Client: What chemical problem does this site on Nitrososphaerota pyridoxamine 5'-phosphate oxidase pose for a nanobody?

The target sequence is: MHKVRFLKKQKILHLATIDSKGMPHLVPVWYKYIGKKFYIGTNTKTSKAKNIAKNNKICFCVDAGVWSPIDGMMGTGRAKLIRDNYKVKKIAGQILLRYFKTLKGKSAKQLLDQTNCVIEITPLKVTSWHY

The starting nanobody is: QVQLQESGGGLVQPGGSLRLSCAASGFTFGSLLEYWVRQAPEKGLEWVSTILVLSGITYYKDSVKGRFTVSRDNAKNTLYLQMNSLKPEDAAQYYCATMASYRGRIRQYRGQGTQVTVSS

Modelled complex:
Amino acid sequence: MHKVRFLKKQKILHLATIDSKGMPHLVPVWYKYIGKKFYIGTNTKTSKAKNIAKNNKICFCVDAGVWSPIDGMMGTGRAKLIRDNYKVKKIAGQILLRYFKTLKGKSAKQLLDQTNCVIEITPLKVTSWHY
Amino acid sequence: QVQLQESGGGLVQPGGSLRLSCAASGFTFGSLLEYWVRQAPEKGLEWVSTILVLSGITYYKDSVKGRFTVSRDNAKNTLYLQMNSLKPEDAAQYYCATMASYRGRIRQYRGQGTQVTVSS
Repeated sequence: MHKVRFLKKQKILHLATIDSKGMPHLVPVWYKYIGKKFYIGTNTKTSKAKNIAKNNKICFCVDAGVWSPIDGMMGTGRAKLIRDNYKVKKIAGQILLRYFKTLKGKSAKQLLDQTNCVIEITPLKVTSWHY
Repeated sequence: QVQLQESGGGLVQPGGSLRLSCAASGFTFGSLLEYWVRQAPEKGLEWVSTILVLSGITYYKDSVKGRFTVSRDNAKNTLYLQMNSLKPEDAAQYYCATMASYRGRIRQYRGQGTQVTVSS
């Protein structure tokens, strides 16, 4: 499996965060893979953002295929919250263009307006499968 | 079909020890994290411990920290909970759970549970 090509092709990353009590929280997210890191637009009020603010250790999984070849990648990483408004809007726009043709539509504008934080994930231990 | 089966529960005296096991059967493509929860009569489900499978990083509920140890045997695909210095409040049905990849999606699996009873 060509890992970089796989990560740039897939559309959903499953993000596991750990709450203040140690309980896992799992959420599907949109992402962009740039410079060996994942970027996820979010809001500081979400559970994933609150969890990361207190515990930056996360797990992730990107997987594809119901039939052979069934490809996937999972790993651990450290998350960092980016809150600078200019950087947030710039990065969030780049993410959204993976899912929308333009940022000028109502849905894309609403999502961008609601985004005030970016999660930057540095992968640490990674494993993959190809079946 | 993927199944989780807990074992190792039983009756112990206060201060005693038990080791719970959770064996997975069937097929997954990989486990992201595994955890133990417990339920006592007339109480909701209570989180006990989590292990991040690839890193081995562990987390514990405060009341069990220092007494319980979560671990896994990667070769046997088996999760363990070593419970020492057991107290009456630890009595519960214990369940293992996992978040694992299966055929292009993440699924949550939970076993049927094993009973831990603590009484003199």

Consultant: The binder must cover a surface made mostly of strands, where nonpolar side chains lie among charged ones, without stranding polar groups away from water. All structures and effects here are computed predictions, and real binding may differ. Numbering is sequential along each chain, not by an antibody scheme. Each step builds on, and is compared with, the best design so far: the incumbent.

Client: Summarise the binding consequence of L54E.

Consultant: Greatly reduced binding is predicted. In CDR2, L54 rests against target M74, G75 and T127. The variant has no reliable pose, but burying a carboxylate in place of leucine is plausibly costly.

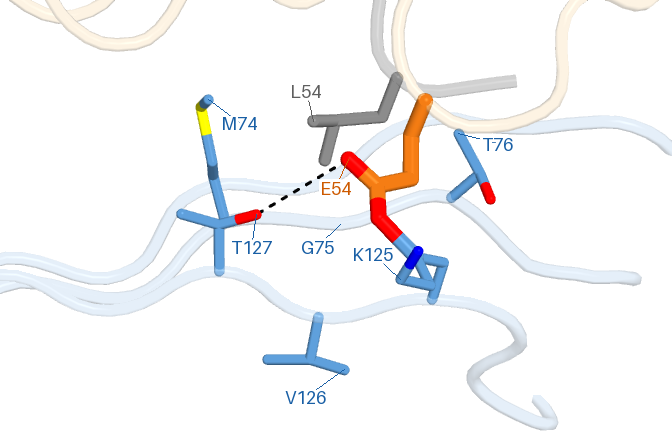
L54E, with the old side chain gray, the new one orange, and target residues including M74, G75 and T127 blue. The close-ups each come from a single predicted structure, whose polar contacts are dashed; the discussion ignores those that don't recur across predictions.

Client: Give me a call on I106W: keep, cut, or indifferent?

Consultant: Cut; predicted binding worsens sharply. This CDR3 isoleucine fits against target H14, L26 and C61. Tryptophan's double ring may be too large, though the model cannot place it confidently.

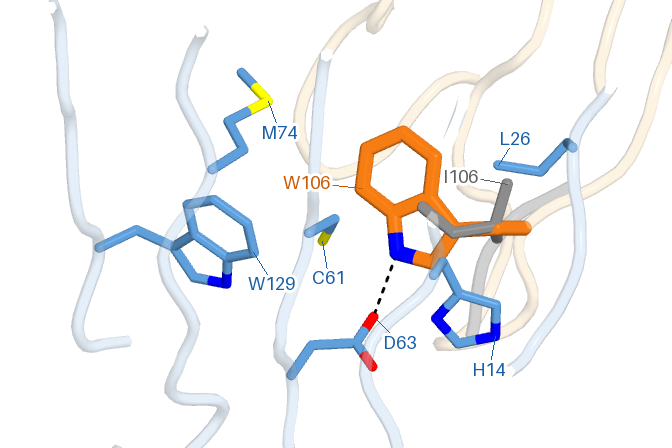
I106W among target H14, L26, C61 and W129.

Client: What happens to binding when the binder carries I106Y?

Consultant: It is expected to deteriorate badly. No dependable geometry emerges, so tyrosine's hydroxyl is only a suspect: it may lack a partner in the patch that isoleucine covers.

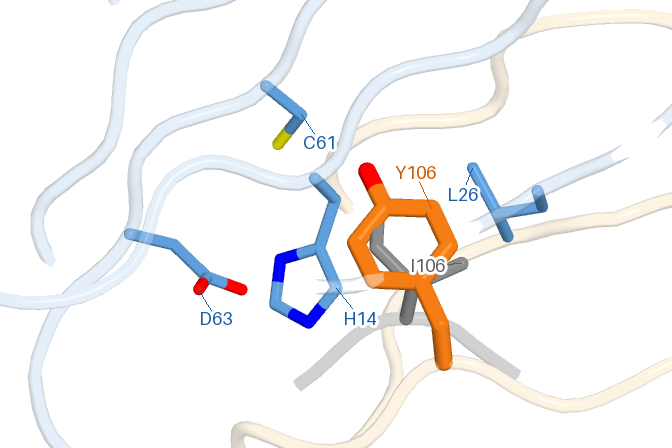
I106Y beside target H14, L26, C61 and D63.

Client: Does L32F strengthen or weaken the complex?

Consultant: Weakens it, in the prediction. L32 in CDR1 nestles against target C59, F60, C61 and M74. Phenylalanine is also nonpolar, so I suspect its size or shape, although its placement is uncertain.

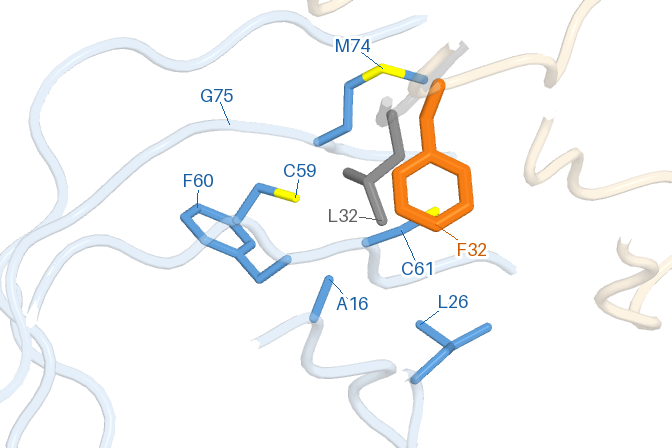
L32F near target C59, F60, C61 and M74.

Client: Will the target be bound less tightly after S101Y?

Consultant: Yes, much less tightly, according to the model. S101 in CDR3 hydrogen-bonds to target D63 and lies against target W129. The variant's arrangement is unclear, but tyrosine may be too big for serine's space.

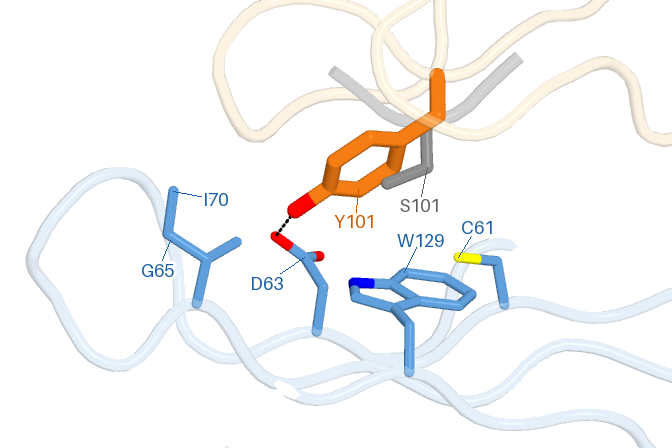
S101Y near target D63, G65, I70 and W129.

Client: L32Y: good idea or bad idea for binding?

Consultant: Bad idea; predicted binding drops steeply. The pose is unresolved, but tyrosine would bring both bulk and a hydroxyl needing a partner into leucine's greasy surroundings.

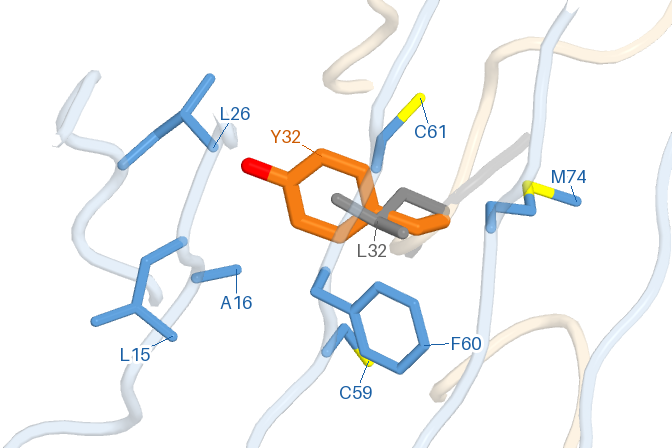
L32Y overlaid on the incumbent's pose, with target C59, F60, C61 and M74.

Client: Sum up what L33I does to binding.

Consultant: Enhanced binding is predicted, and L33I enters the incumbent. In CDR1, leucine contacts target P24, whereas isoleucine reaches both P24 and C59. Binder Y35 also picks up target M23. Branching nearer the backbone seems to improve the fit without adding volume.

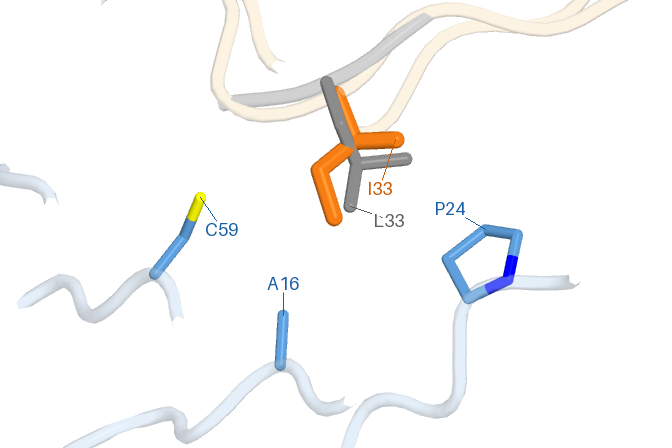
L33I beside target A16, P24 and C59.

Client: Keep, cut, or indifferent on S31A?

Consultant: Indifferent; expected binding is about flat, so S31 stays. Both serine and alanine merely graze target M74 from CDR1, suggesting that the hydroxyl contributes little.

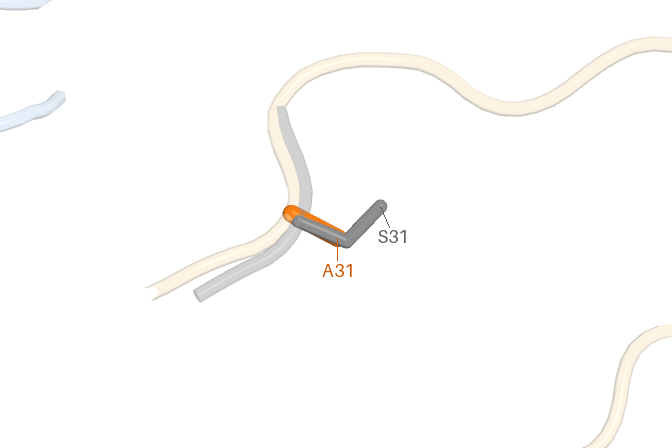
S31A, with no target residue near enough to draw.

Client: What happens to binding with I106F?

Consultant: Predicted binding improves greatly, making this the incumbent. Phenylalanine retains target H14, L26 and C61, and binder S101 gains packing against target D63. However, binder F27 and L52 lose contact with target Y131 and I18 respectively, and the binder's R105 backbone loses its hydrogen bond to D63.

Those contacts alone don't explain the gain. Perhaps a plain ring fills the space better than isoleucine, while tyrosine's hydroxyl and tryptophan's bulk cannot be accommodated.

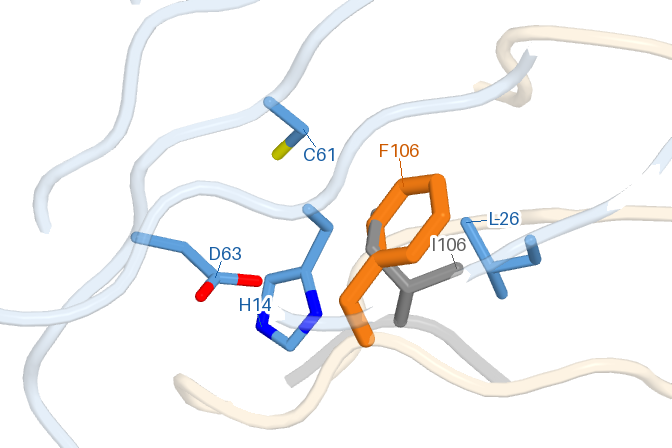
I106F among target H14, L26, C61 and D63.

Client: Does G104D+R105T strengthen or weaken the complex?

Consultant: Weakens it severely, by prediction. In CDR3, G104 shares a backbone hydrogen bond with target G65, while R105 only brushes target D63. The variant has no trustworthy pose. Losing glycine's flexibility or making the loop more negative near D63 could hurt, but the two substitutions cannot be separated.

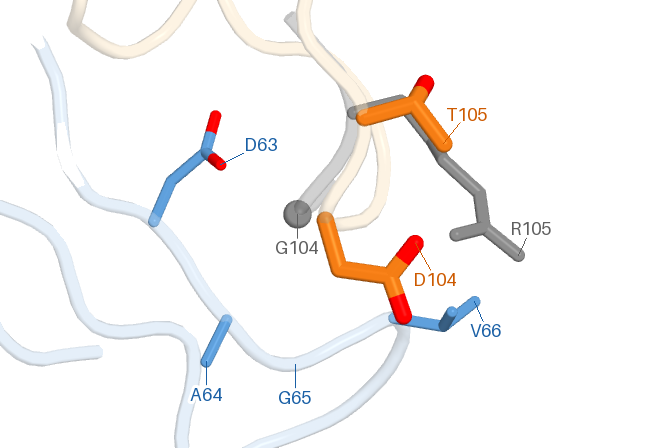
G104D+R105T overlaid on the incumbent's pose, with target D63, A64, G65 and V66.

Client: Will the target be held less tightly after T28L+S55D?

Consultant: No, more tightly, the model suggests, and both carry forward. In CDR1, T28 skims target Y131, while leucine makes no lasting contact. In CDR2, S55 hardly reaches target T76 and K125, while aspartate settles against both. A negative charge may suit the nearby lysine, but no salt bridge is evident, and neither substitution can take sole credit.

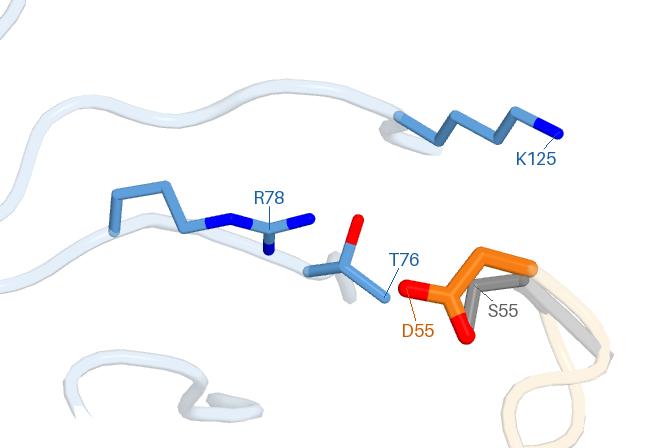
S55D near target T76, R78 and K125.

Client: L52F+Q108T: good idea or bad idea?

Consultant: Good idea; predicted affinity rises, so both join the incumbent. In CDR2, L52 contacts target C59; phenylalanine spans target I18, K57 and C59. Position 108 in CDR3 stays at the fringe of target L26. The ring's broader coverage is a plausible explanation, though the pair leaves that unproven.

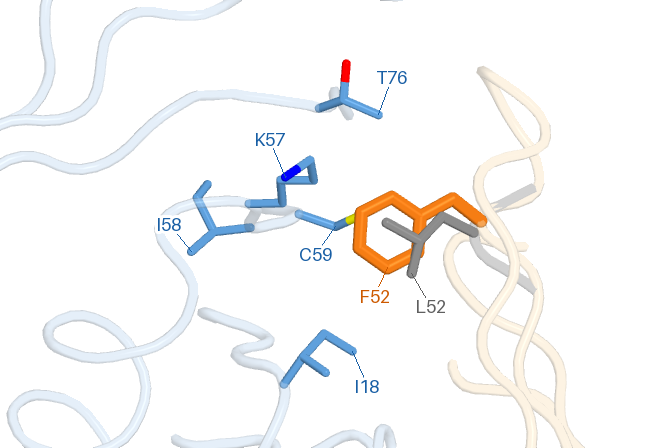
L52F beside target I18, K57 and C59.

Client: Summarise the consequence of S31G.

Consultant: Essentially unaltered binding is expected, and the incumbent stands. Glycine, like serine, scarcely meets target M74. Binder L32 gains target G75, while binder F27 and L54 lose target Y131 and M74 respectively, and binder R103 loses its hydrogen bond to the target's V66 backbone. These shifts apparently have little net effect.

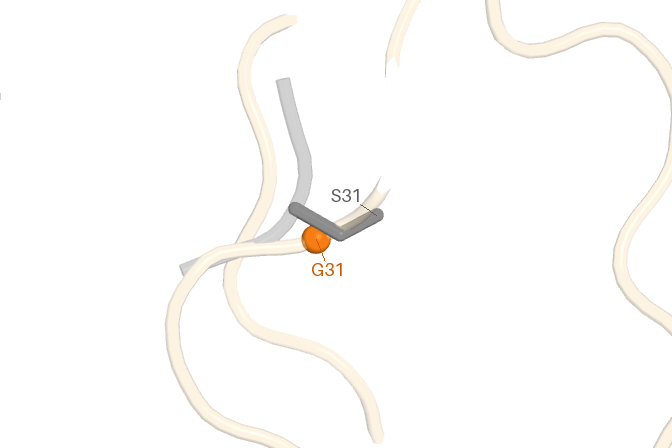
S31G, with no target residue within drawing range.

Client: Your call on G30V+L32F: keep, cut, or indifferent?

Consultant: Cut; computed binding is far worse. In CDR1, valine presses on target M74 and W129, which glycine only grazes. Phenylalanine adds target A16 and C61 to leucine's C59, F60 and M74. Binder L28 gains target Y131, but binder F27 loses it, and binder F29 loses target I70 and W129.

The added bulk may displace the loop's other aromatic rings. That fits the earlier setback with L32F alone, though valine's share is unknown.

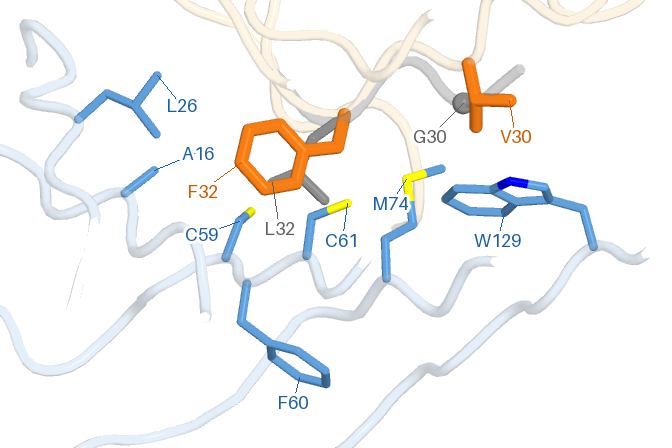
G30V+L32F with target A16, C59, F60, C61, M74 and W129.

Client: What happens when the binder carries S101D?

Consultant: Modelled binding deteriorates. Aspartate keeps serine's packing against target D63 and W129 but replaces the hydrogen bond to D63 with a close approach of two negative charges, the likely penalty. Binder R103 also loses its bond to target V66, although binder M99 gains target H25.

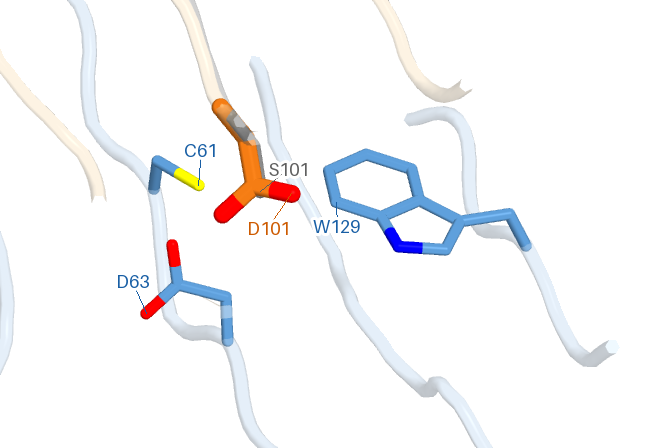
S101D beside target C61, D63 and W129.

Client: Does S101K strengthen or weaken the complex?

Consultant: Weakens it, in the prediction. Lysine forms a salt bridge with target D63 and a hydrogen bond to the target's G65 backbone, while binder L32 and M99 gain target C61 and H25 respectively. Yet serine's contact with target W129 disappears, binder R103 lets go of target V66, and binder G104 loses its backbone bond to G65. The charge pairing apparently cannot repay that disruption.

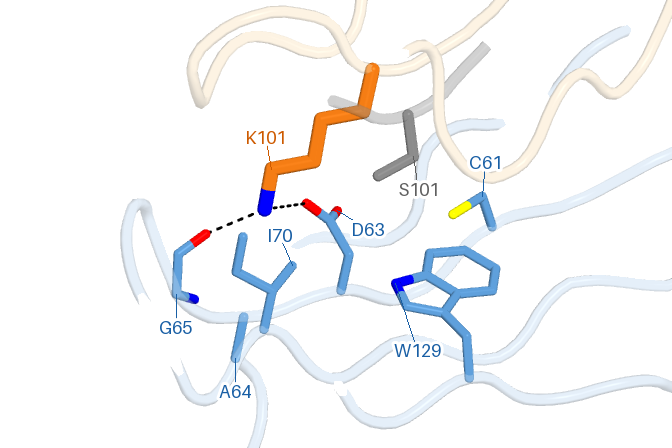
S101K near target D63, G65 and W129.

Client: Will the target be bound less tightly after L54F?

Consultant: Yes, less tightly, as modelled. Phenylalanine keeps target M74, G75 and T127 and adds T76 and K125. But binder D55 and S101 lose their packing against target T76 and D63 respectively, so the ring may crowd its neighbour and shift the fit. New contacts from binder L32 to target G75 and binder M99 to target H25 do not seem to compensate.

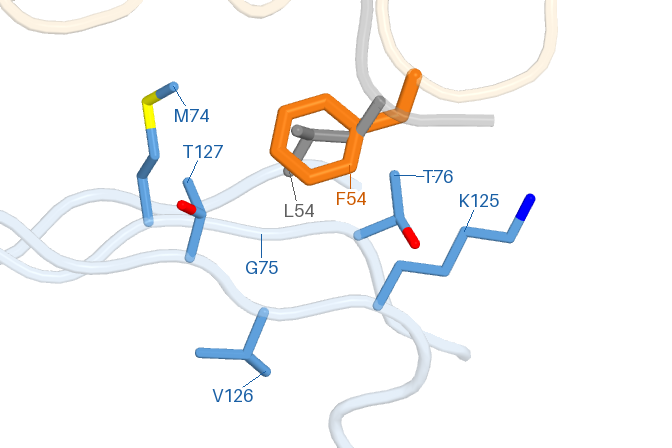
L54F among target M74, G75, T76, K125 and T127.

Client: Which design ranks highest overall?

Consultant: The one carrying T28L+L33I+L52F+S55D+I106F+Q108T. It is predicted to bind far better than the start, with a confidently modelled interface.

Its sequence is: QVQLQESGGGLVQPGGSLRLSCAASGFLFGSLIEYWVRQAPEKGLEWVSTIFVLDGITYYKDSVKGRFTVSRDNAKNTLYLQMNSLKPEDAAQYYCATMASYRGRFRTYRGQGTQVTVSS

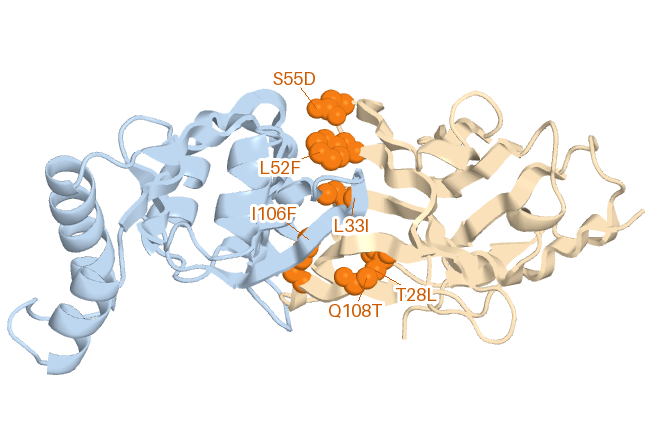
The whole final complex, with the target pale blue, the binder pale orange, and side chains that differ from the start as orange spheres.

Client: What does this target want from a binder?

Consultant: The predictions favor closely sized nonpolar side chains: binder F106 against target H14, L26 and C61, I33 against target P24 and C59, and leucines at 32 and 54 around target M74. Binder F27, F29, W47 and Y59 supply further aromatic contacts, though none is varied here. Binder F52 and D55 also look suitable, each supported only as part of a pair.

Beside target D63 and G65, the predictions favor a small, neutral hydrogen-bonding serine at binder position 101 and an intact backbone bond from binder G104. Position 31 tolerates the small residues tried. They disfavor rings at 32, glutamate or phenylalanine at 54, charge or bulk at 101, and tyrosine or tryptophan at 106.